# Notebook on a VHH nanobody against a RelE/ParE-family toxin

## The target and its site

The target is a bacterial toxin of the RelE/ParE family, the toxin half of a type II toxin-antitoxin system; the chain shown may be one domain of it. Every structure and binding effect described here was predicted by computation, and none was measured.

Target sequence: MTLQVFQSPLFERQKKHLHPKEIGILDDVIRRLSDDPQIGQEKKGDLASVCVYKFKVKTRLLLLAYEFNESELLLISIESHQHFYRDLKRYIKA

The site combines greasy and charged surface. Strand residues F6, V50, L74 and I76 offer nonpolar contacts, with P9 beside them, while E42, E67 and E72 supply negative charge. Near the C-terminal end, R90, Y91, I92, K93 and A94 form a mixed basic, aromatic and nonpolar edge.

The binder is a nanobody, numbered sequentially along its chain rather than by an antibody scheme.

Starting binder sequence: QVQLVESGGGLVQVGGSLRLSCVVSGSISSIYRMGWYRQAPGKRREMVADIKSDGSTIYAGSVKGRFTISRDNAKKTSYLQMNNVKPEDTGVYYCRLLNDGYYWGQGTQVTVSS

Modelled complex:
Amino acid sequence: MTLQVFQSPLFERQKKHLHPKEIGILDDVIRRLSDDPQIGQEKKGDLASVCVYKFKVKTRLLLLAYEFNESELLLISIESHQHFYRDLKRYIKA
Amino acid sequence: QVQLVESGGGLVQVGGSLRLSCVVSGSISSIYRMGWYRQAPGKRREMVADIKSDGSTIYAGSVKGRFTISRDNAKKTSYLQMNNVKPEDTGVYYCRLLNDGYYWGQGTQVTVSS
Repeated sequence: MTLQVFQSPLFERQKKHLHPKEIGILDDVIRRLSDDPQIGQEKKGDLASVCVYKFKVKTRLLLLAYEFNESELLLISIESHQHFYRDLKRYIKA
Repeated sequence: QVQLVESGGGLVQVGGSLRLSCVVSGSISSIYRMGWYRQAPGKRREMVADIKSDGSTIYAGSVKGRFTISRDNAKKTSYLQMNNVKPEDTGVYYCRLLNDGYYWGQGTQVTVSS
């Protein structure tokens, strides 16, 4: 069963700053997640509702944060590994 | 400096009712989604209810028919009406705001006693 994909405004803004090759690979990742959202890593603690899928484009490691339920795949954010955990922790503990 | 402040948690008897409130303070843009999540000890934080910008709602199957989410845009407040509560509803309830940022409150404890 393919989940319906929703993009948060945060995700949409971050996606616009990606290179075209990164966007192409990200779109493939999103298609895979819509069919099987359990392939990402479930986070614990303060991020316990969030799943993260890591993927590499050339030398750059990107992390996609998402949530899902029985019908929806909700894309939360997309950014580099070194920035991701710092930024997400700020939002959660603001 | 967006802050989310939950209130209304506490002790409630099985079959009883409780209303949670979440007030957003600070400068925010439009609200894309605003919702309630809960976490019991040793379990993942799970979605309970979410309300979208167009007013449509989503509920976890375990609370559908018993809980109602609503919001008051003028007061920047979300409400979770919890009816016919069960022991499995016990946990910390967190408010979540999603817009061009991703924000959580610090949580409010709900304990359902038999």

In its modelled complex, binder R33 (CDR1) and K52 (CDR2) formed salt bridges with target E72, R96 (CDR3) with E67, and framework R44 with E42. Binder Y32 lay over Q7, S8 and P9, L98 over S8, L74 and I76, and Y102 over V50, I76, L88, Y91 and I92.

## CDR3 tip and CDR1 edge

Trial 1 made the replacement D100S in CDR3. It was expected to reduce affinity severely, so the starting design remained the parent sequence. D100 had made a hydrogen bond from its backbone to target R13; for S100 the model settled on no reliable placement. Losing a negative charge near R13 may have contributed, though a backbone bond alone does not demand aspartate.

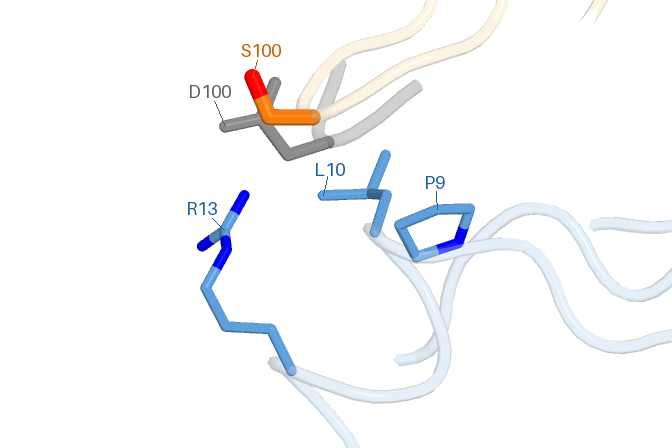
Close-up of D100S laid onto the earlier design's pose, with the old side chain gray, the new one orange and target residues P9, L10 and R13 blue. Only one of the repeated predictions is pictured each time, with dashes for its possible hydrogen bonds; the discussion ignores those that don't recur across predictions.

Trial 2 tested Y102W, also in CDR3. Predicted affinity decreased greatly, and the parent sequence stood. Y102 had packed on V50, I76, L88, Y91 and I92 and hydrogen-bonded to target E67. No trustworthy pose emerged for W102, so its contacts cannot be compared; the larger ring system may simply have been too big for this spot.

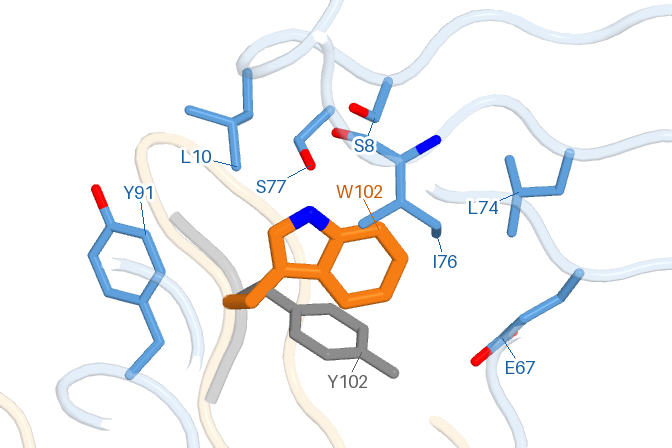
Close-up of Y102W laid onto the earlier design's pose, with target residues including E67, L74, I76 and Y91.

Trial 3 was Y32V in CDR1. Computed binding was essentially unchanged, and the parent sequence was kept. Y32 had bonded through its side chain to the backbone of target Q7 and packed on Q7, S8 and P9, whereas V32 kept only P9. Framework R44 and R45 also lost some contacts. A small nonpolar side chain on P9 may have offset the lost polar bond.

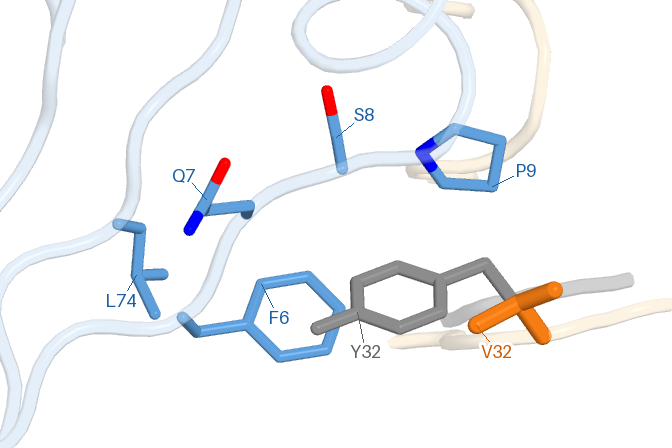
Close-up of Y32V with target residues F6, Q7, S8, P9 and L74.

Trial 4 combined Y32Q + R33F + R96K. The set was expected to hurt binding badly and was not carried forward. It removed the Y32 ring, took away the positive charge that R33 held against target E72, and exchanged arginine for lysine opposite E67. The model gave no dependable pose. Loss of the R33 charge is a plausible factor, but the three replacements cannot be separated.

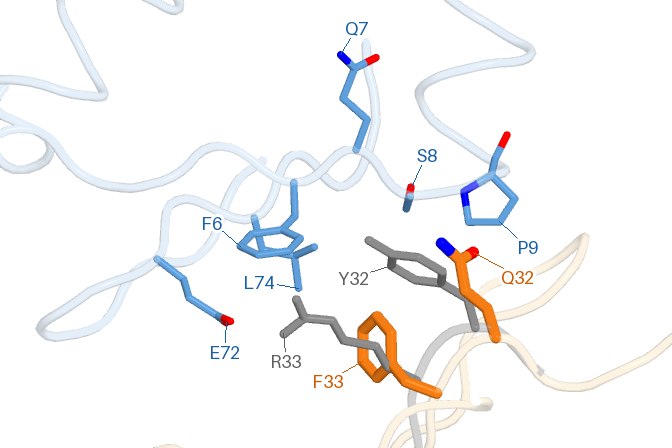
Close-up of Y32Q and R33F laid onto the earlier design's pose, with target residues F6, Q7, S8, P9, E72 and L74.

## CDR2 and the neighboring CDR3 residues

Trial 5 placed proline in CDR2 with I58P. Predicted affinity stayed about level, leaving the parent sequence as it was. I58 had packed on target E72; P58 held no lasting contact with the target. The nonpolar I58 probably gained little from a charged neighbor, which would explain why its loss cost so little.

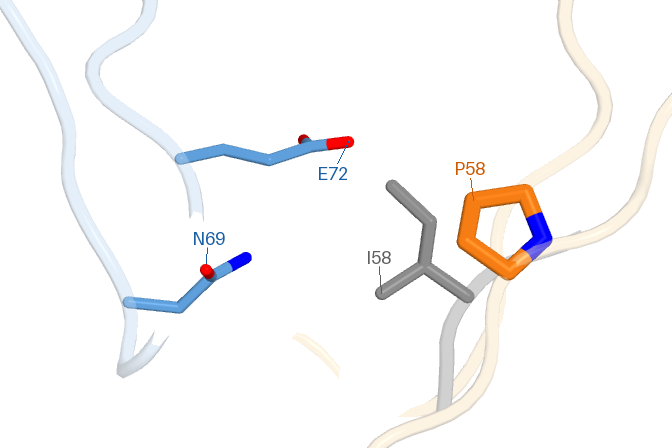
Close-up of I58P with target residues N69 and E72.

Trial 6 changed CDR3 by Y103H. It was expected neither to help nor to hurt appreciably, and the parent sequence continued. Y103 had only grazed target Y91, and H103 made similarly light contact with Y91 and A94. Elsewhere, R44 lost contacts to S49 and V50, and N99 lost its backbone pairing with L10. Exchanging one aromatic ring for another at a lightly used position may account for the small effect.

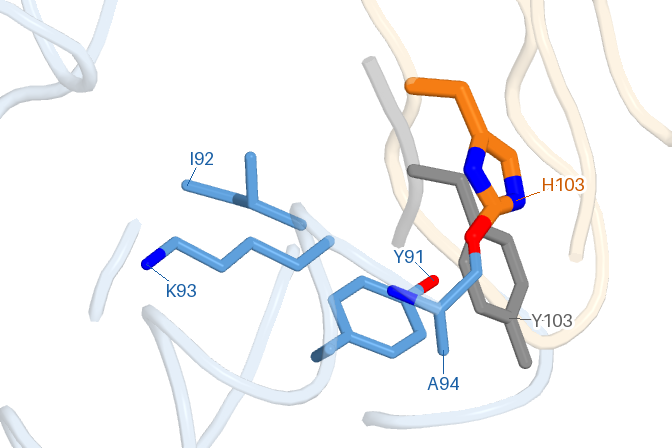
Close-up of Y103H with target residues Y91, I92, K93 and A94.

Trial 7 joined N99M + D100S + Y102K, all in CDR3. Computed binding went down sharply, and the set was dropped. N99 had paired backbone to backbone with target L10, D100 had bonded to R13, and Y102 had covered the nonpolar patch. No reliable pose was found for the variant. D100S had already been harmful alone, so the other two replacements cannot be judged from this result.

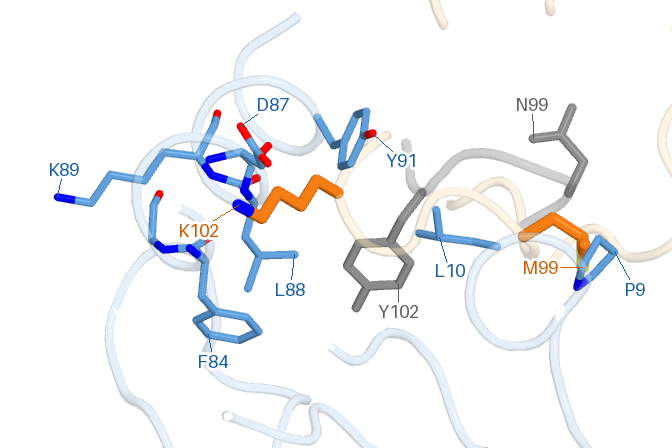
Close-up of Y102K and N99M laid onto the earlier design's pose, with target residues including P9, L10, L88 and Y91.

Trial 8 combined I58V in CDR2 with G101Y + Y102I in CDR3. Predicted affinity increased, and the triple variant became the new parent sequence. V58 still packed on target E72. Y101, replacing a glycine that had only brushed L10, hydrogen-bonded to R90 and packed on R90, Y91 and K93. I102 gave up the broad packing of Y102 and its bond to E67, but paired backbone to backbone with Y91. The new tyrosine's added surface may have helped, though the gain belongs to the set.

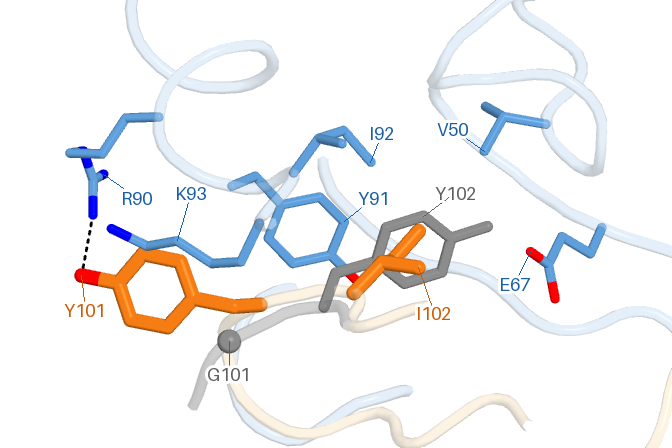
Close-up of Y102I and G101Y, with the old binder laid onto the new pose and target residues V50, E67, R90, Y91, I92 and K93.

## CDR3 along target Y91 and K93

Trial 9 returned to position 103 with Y103A. It was expected to reduce affinity, so the triple variant remained the parent sequence. In that parent, Y103 packed on target K93; A103 reached A94 instead. Binder Y32 also lost its bond to Q7 and its packing on S8 and P9. The likeliest reason is the loss of the large aromatic surface.

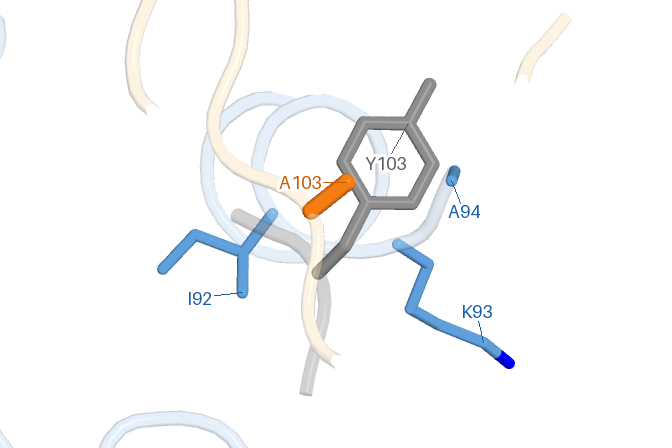
Close-up of Y103A with target residues I92, K93 and A94.

Trial 10 tried Y103N at the same place. Computed binding went down, and the parent sequence was retained. N103 made only slight contact with target K93, and neighboring Y101 lost its packing there too. R44 gained a bond to the backbone of A48 and L98 packed on L74, but the smaller, polar asparagine probably could not replace the ring.

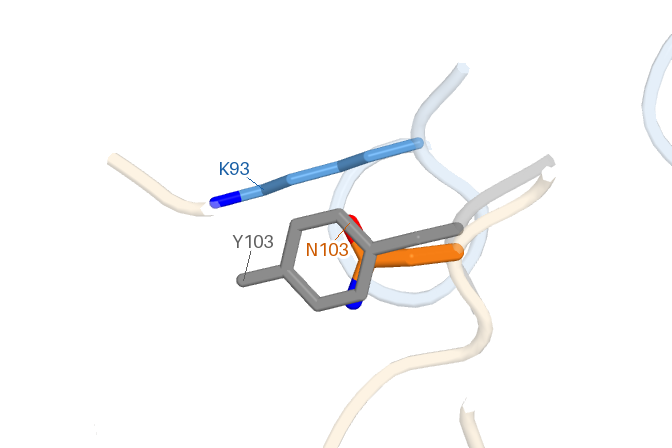
Close-up of Y103N with target residue K93.

Trial 11 grouped Y32G + V58P + Y103P. The combination was expected to hurt severely, and the parent sequence stayed in place. Y32 had touched Q7, S8, P9 and L74, V58 had packed on E72, and Y103 on K93. The model could not place the variant convincingly. Three side chains were cut back or reshaped at once, so the blame cannot be divided.

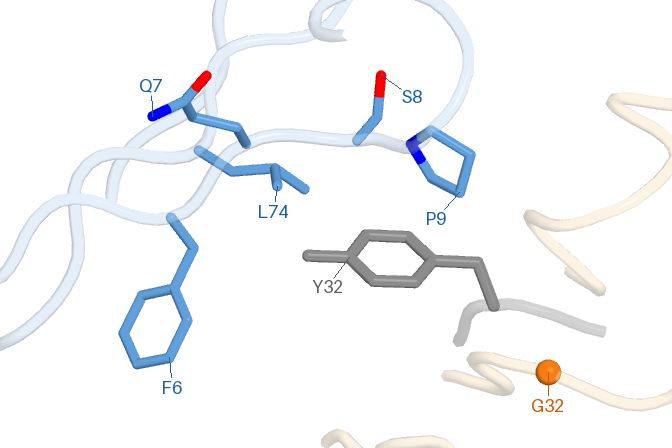
Close-up of Y32G laid onto the earlier design's pose, with target residues F6, Q7, S8, P9 and L74.

Trial 12 was I102F. Predicted affinity decreased, and I102 was kept. This happened although F102 packed on target E67, I76 and I92 and added a backbone pairing with K93 to the one with Y91. Meanwhile, Y32 lost its packing on S8 and L74. The bulkier ring may have disturbed that neighboring contact, but the local contacts alone do not explain the drop.

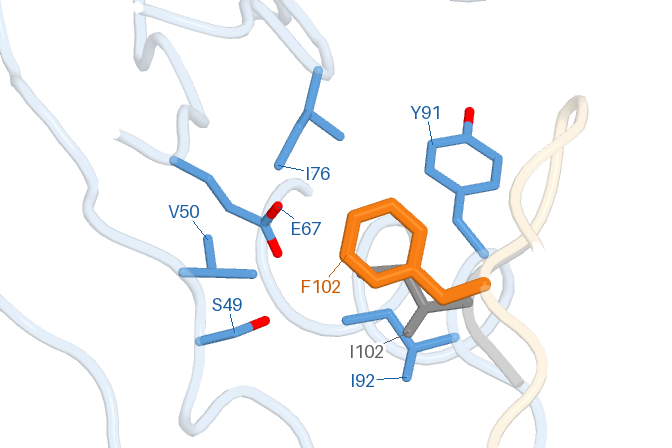
Close-up of I102F with target residues S49, V50, E67, I76, Y91 and I92.

## CDR1 over P9 and the CDR3 edge

Trial 13 made the replacement Y32L. It was expected to enhance affinity, and L32 entered the parent sequence. Y32 had bonded to the backbone of target Q7 and packed on S8, P9 and L74; L32 kept just P9. Elsewhere, I102 packed on I76 and W104 paired with the backbone of K93, while the D100 salt bridge with R13 disappeared. A compact nonpolar side chain appears to suit P9.

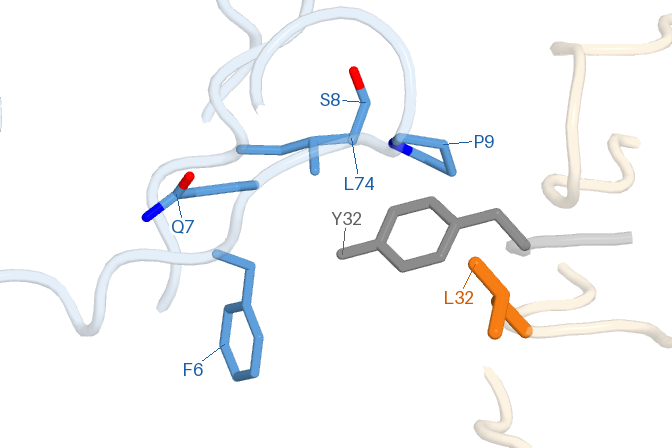
Close-up of Y32L with target residues F6, Q7, S8, P9 and L74.

Trial 14 reversed one earlier change through Y101G. Predicted affinity fell, so Y101 stayed. Its packing on target Y91 and K93 shrank to a faint touch on Y91, although L98 gained contact with Y91. The result supports a useful role for the tyrosine's surface in this background.

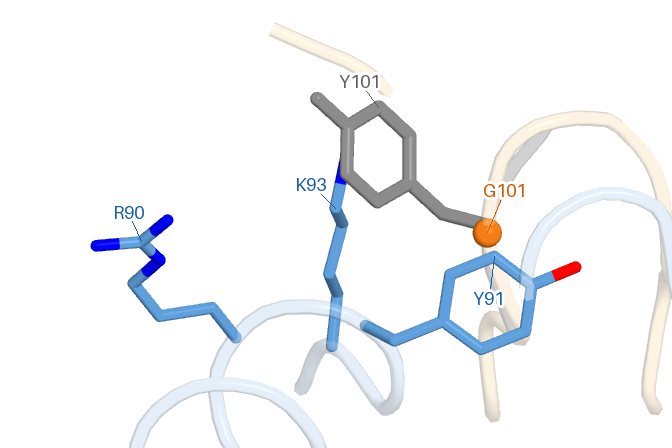
Close-up of Y101G with target residues R90, Y91 and K93.

Trial 15 put an acid at position 103 with Y103D. Computed binding dropped heavily, and the parent sequence was unchanged. D103 still packed on target K93, and R44 even gained a bond to the backbone of A48. Opposite charges would be expected to attract here, so the listed contacts do not explain the loss.

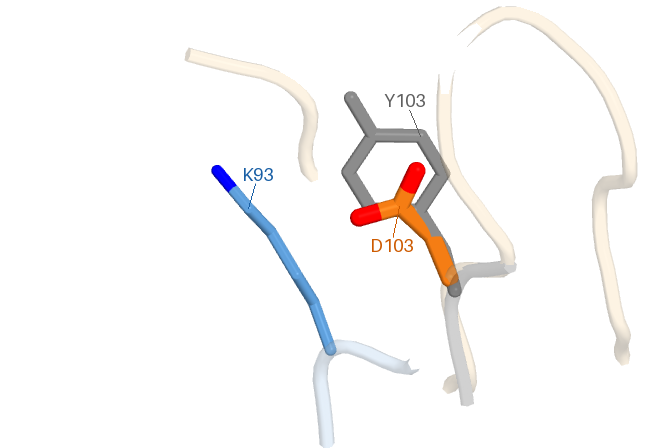
Close-up of Y103D with target residue K93.

## CDR3 and CDR1 near P9 and L74

Trial 16 replaced the asparagine at position 99 by N99G. It was expected to help, and G99 joined the parent sequence. N99 had made only light contact with target P9 and Y91, while G99 formed a hydrogen bond from its backbone to Y91. Removing the side chain may have let the backbone approach more easily.

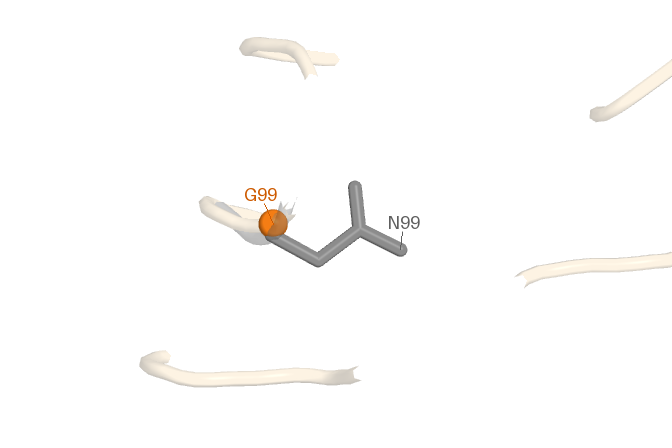
Close-up of N99G, with no target residue close enough to be drawn.

Trial 17 exchanged one nonpolar CDR1 side chain for another, L32F. Predicted affinity decreased strongly, and L32 was retained. F32 packed on both Q7 and P9, where L32 had touched only P9, and L98 gained contact with Y91. The contacts therefore offer no explanation for the loss.

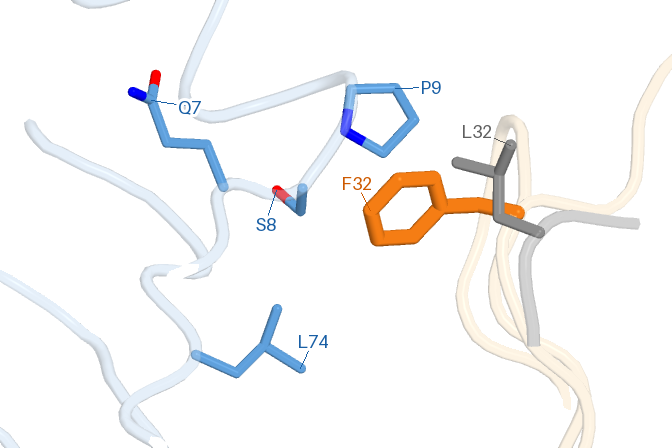
Close-up of L32F with target residues Q7, S8, P9 and L74.

Trial 18 joined L98F + Y101K + I102A in CDR3. The set was expected to reduce affinity greatly and was set aside. L98 had packed on target L74, Y101 on Y91 and K93, and I102 on I76, Y91 and I92. The variant had no dependable pose. Bringing a positive lysine toward K93 and shrinking I102 both look unfavorable, but their shares remain unknown.

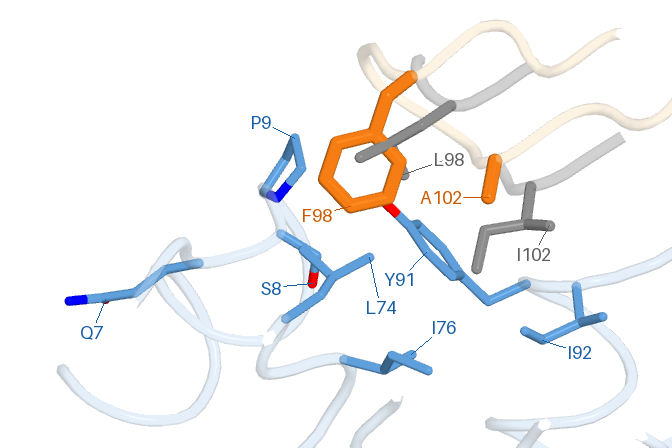
Close-up of I102A and L98F with target residues including P9, L74, I76, Y91 and I92.

Trial 19 tested L98Y alone. Computed binding went down steeply, and L98 was kept. The leucine had packed on target L74; Y98 packed on S8 instead. The larger, more polar side chain probably suited the greasy L74 surface less well.

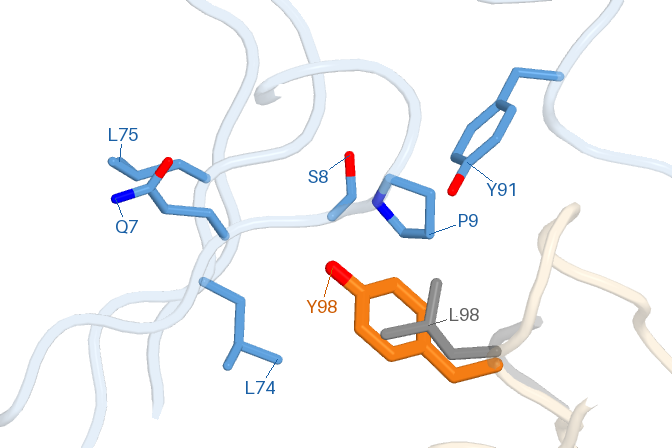
Close-up of L98Y with target residues Q7, S8, P9, L74, L75 and Y91.

## The complete interface

The best design was the parent sequence that came out of trial 16, carrying Y32L + I58V + N99G + G101Y + Y102I. Its predicted affinity was far higher than that of the starting design.

Final binder sequence: QVQLVESGGGLVQVGGSLRLSCVVSGSISSILRMGWYRQAPGKRREMVADIKSDGSTVYAGSVKGRFTISRDNAKKTSYLQMNNVKPEDTGVYYCRLLGDYIYWGQGTQVTVSS

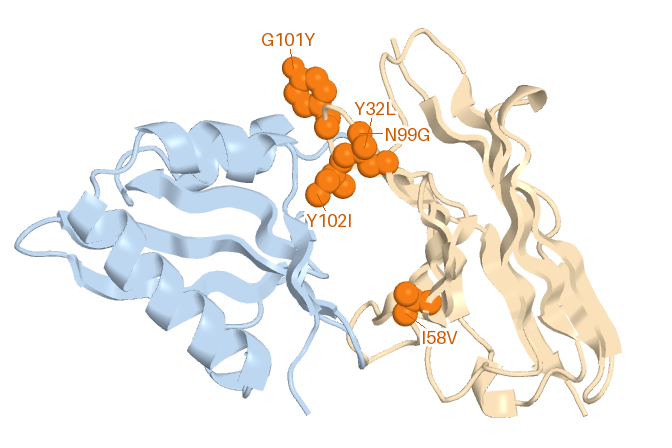
The whole final complex, with the target pale blue, the binder pale orange and the side chains that differ from the start shown as orange spheres.

## What this target wants from a binder

The predictions favor a compact nonpolar side chain at binder position 32, over target P9. Leucine improved on tyrosine, valine roughly matched it in the starting design, and phenylalanine was much worse than leucine. At 98, leucine suited L74 and tyrosine did not; phenylalanine was tried only within a failed set.

Along Y91 and K93, tyrosine was favored over glycine at 101. At 103 an aromatic side chain is the safer choice: histidine matched tyrosine in the starting design, while alanine, asparagine and especially aspartate lost predicted affinity later. At 102, isoleucine was preferred to phenylalanine, and tryptophan did badly in the starting design; isoleucine's advantage over the original tyrosine was never isolated. Glycine was favored over asparagine at 99. At 100, serine was harmful in the starting design, so aspartate is best left alone. Position 58 looked tolerant, with proline neutral when tested singly.

The modelled interface also places positive side chains against the target's acids: R33 and K52 at E72, R96 at E67 and R44 at E42. Keeping them is sensible chemistry, but no trial isolated any of them. Binder D50 lies near E72 with the same charge, a possible weakness that was left untested.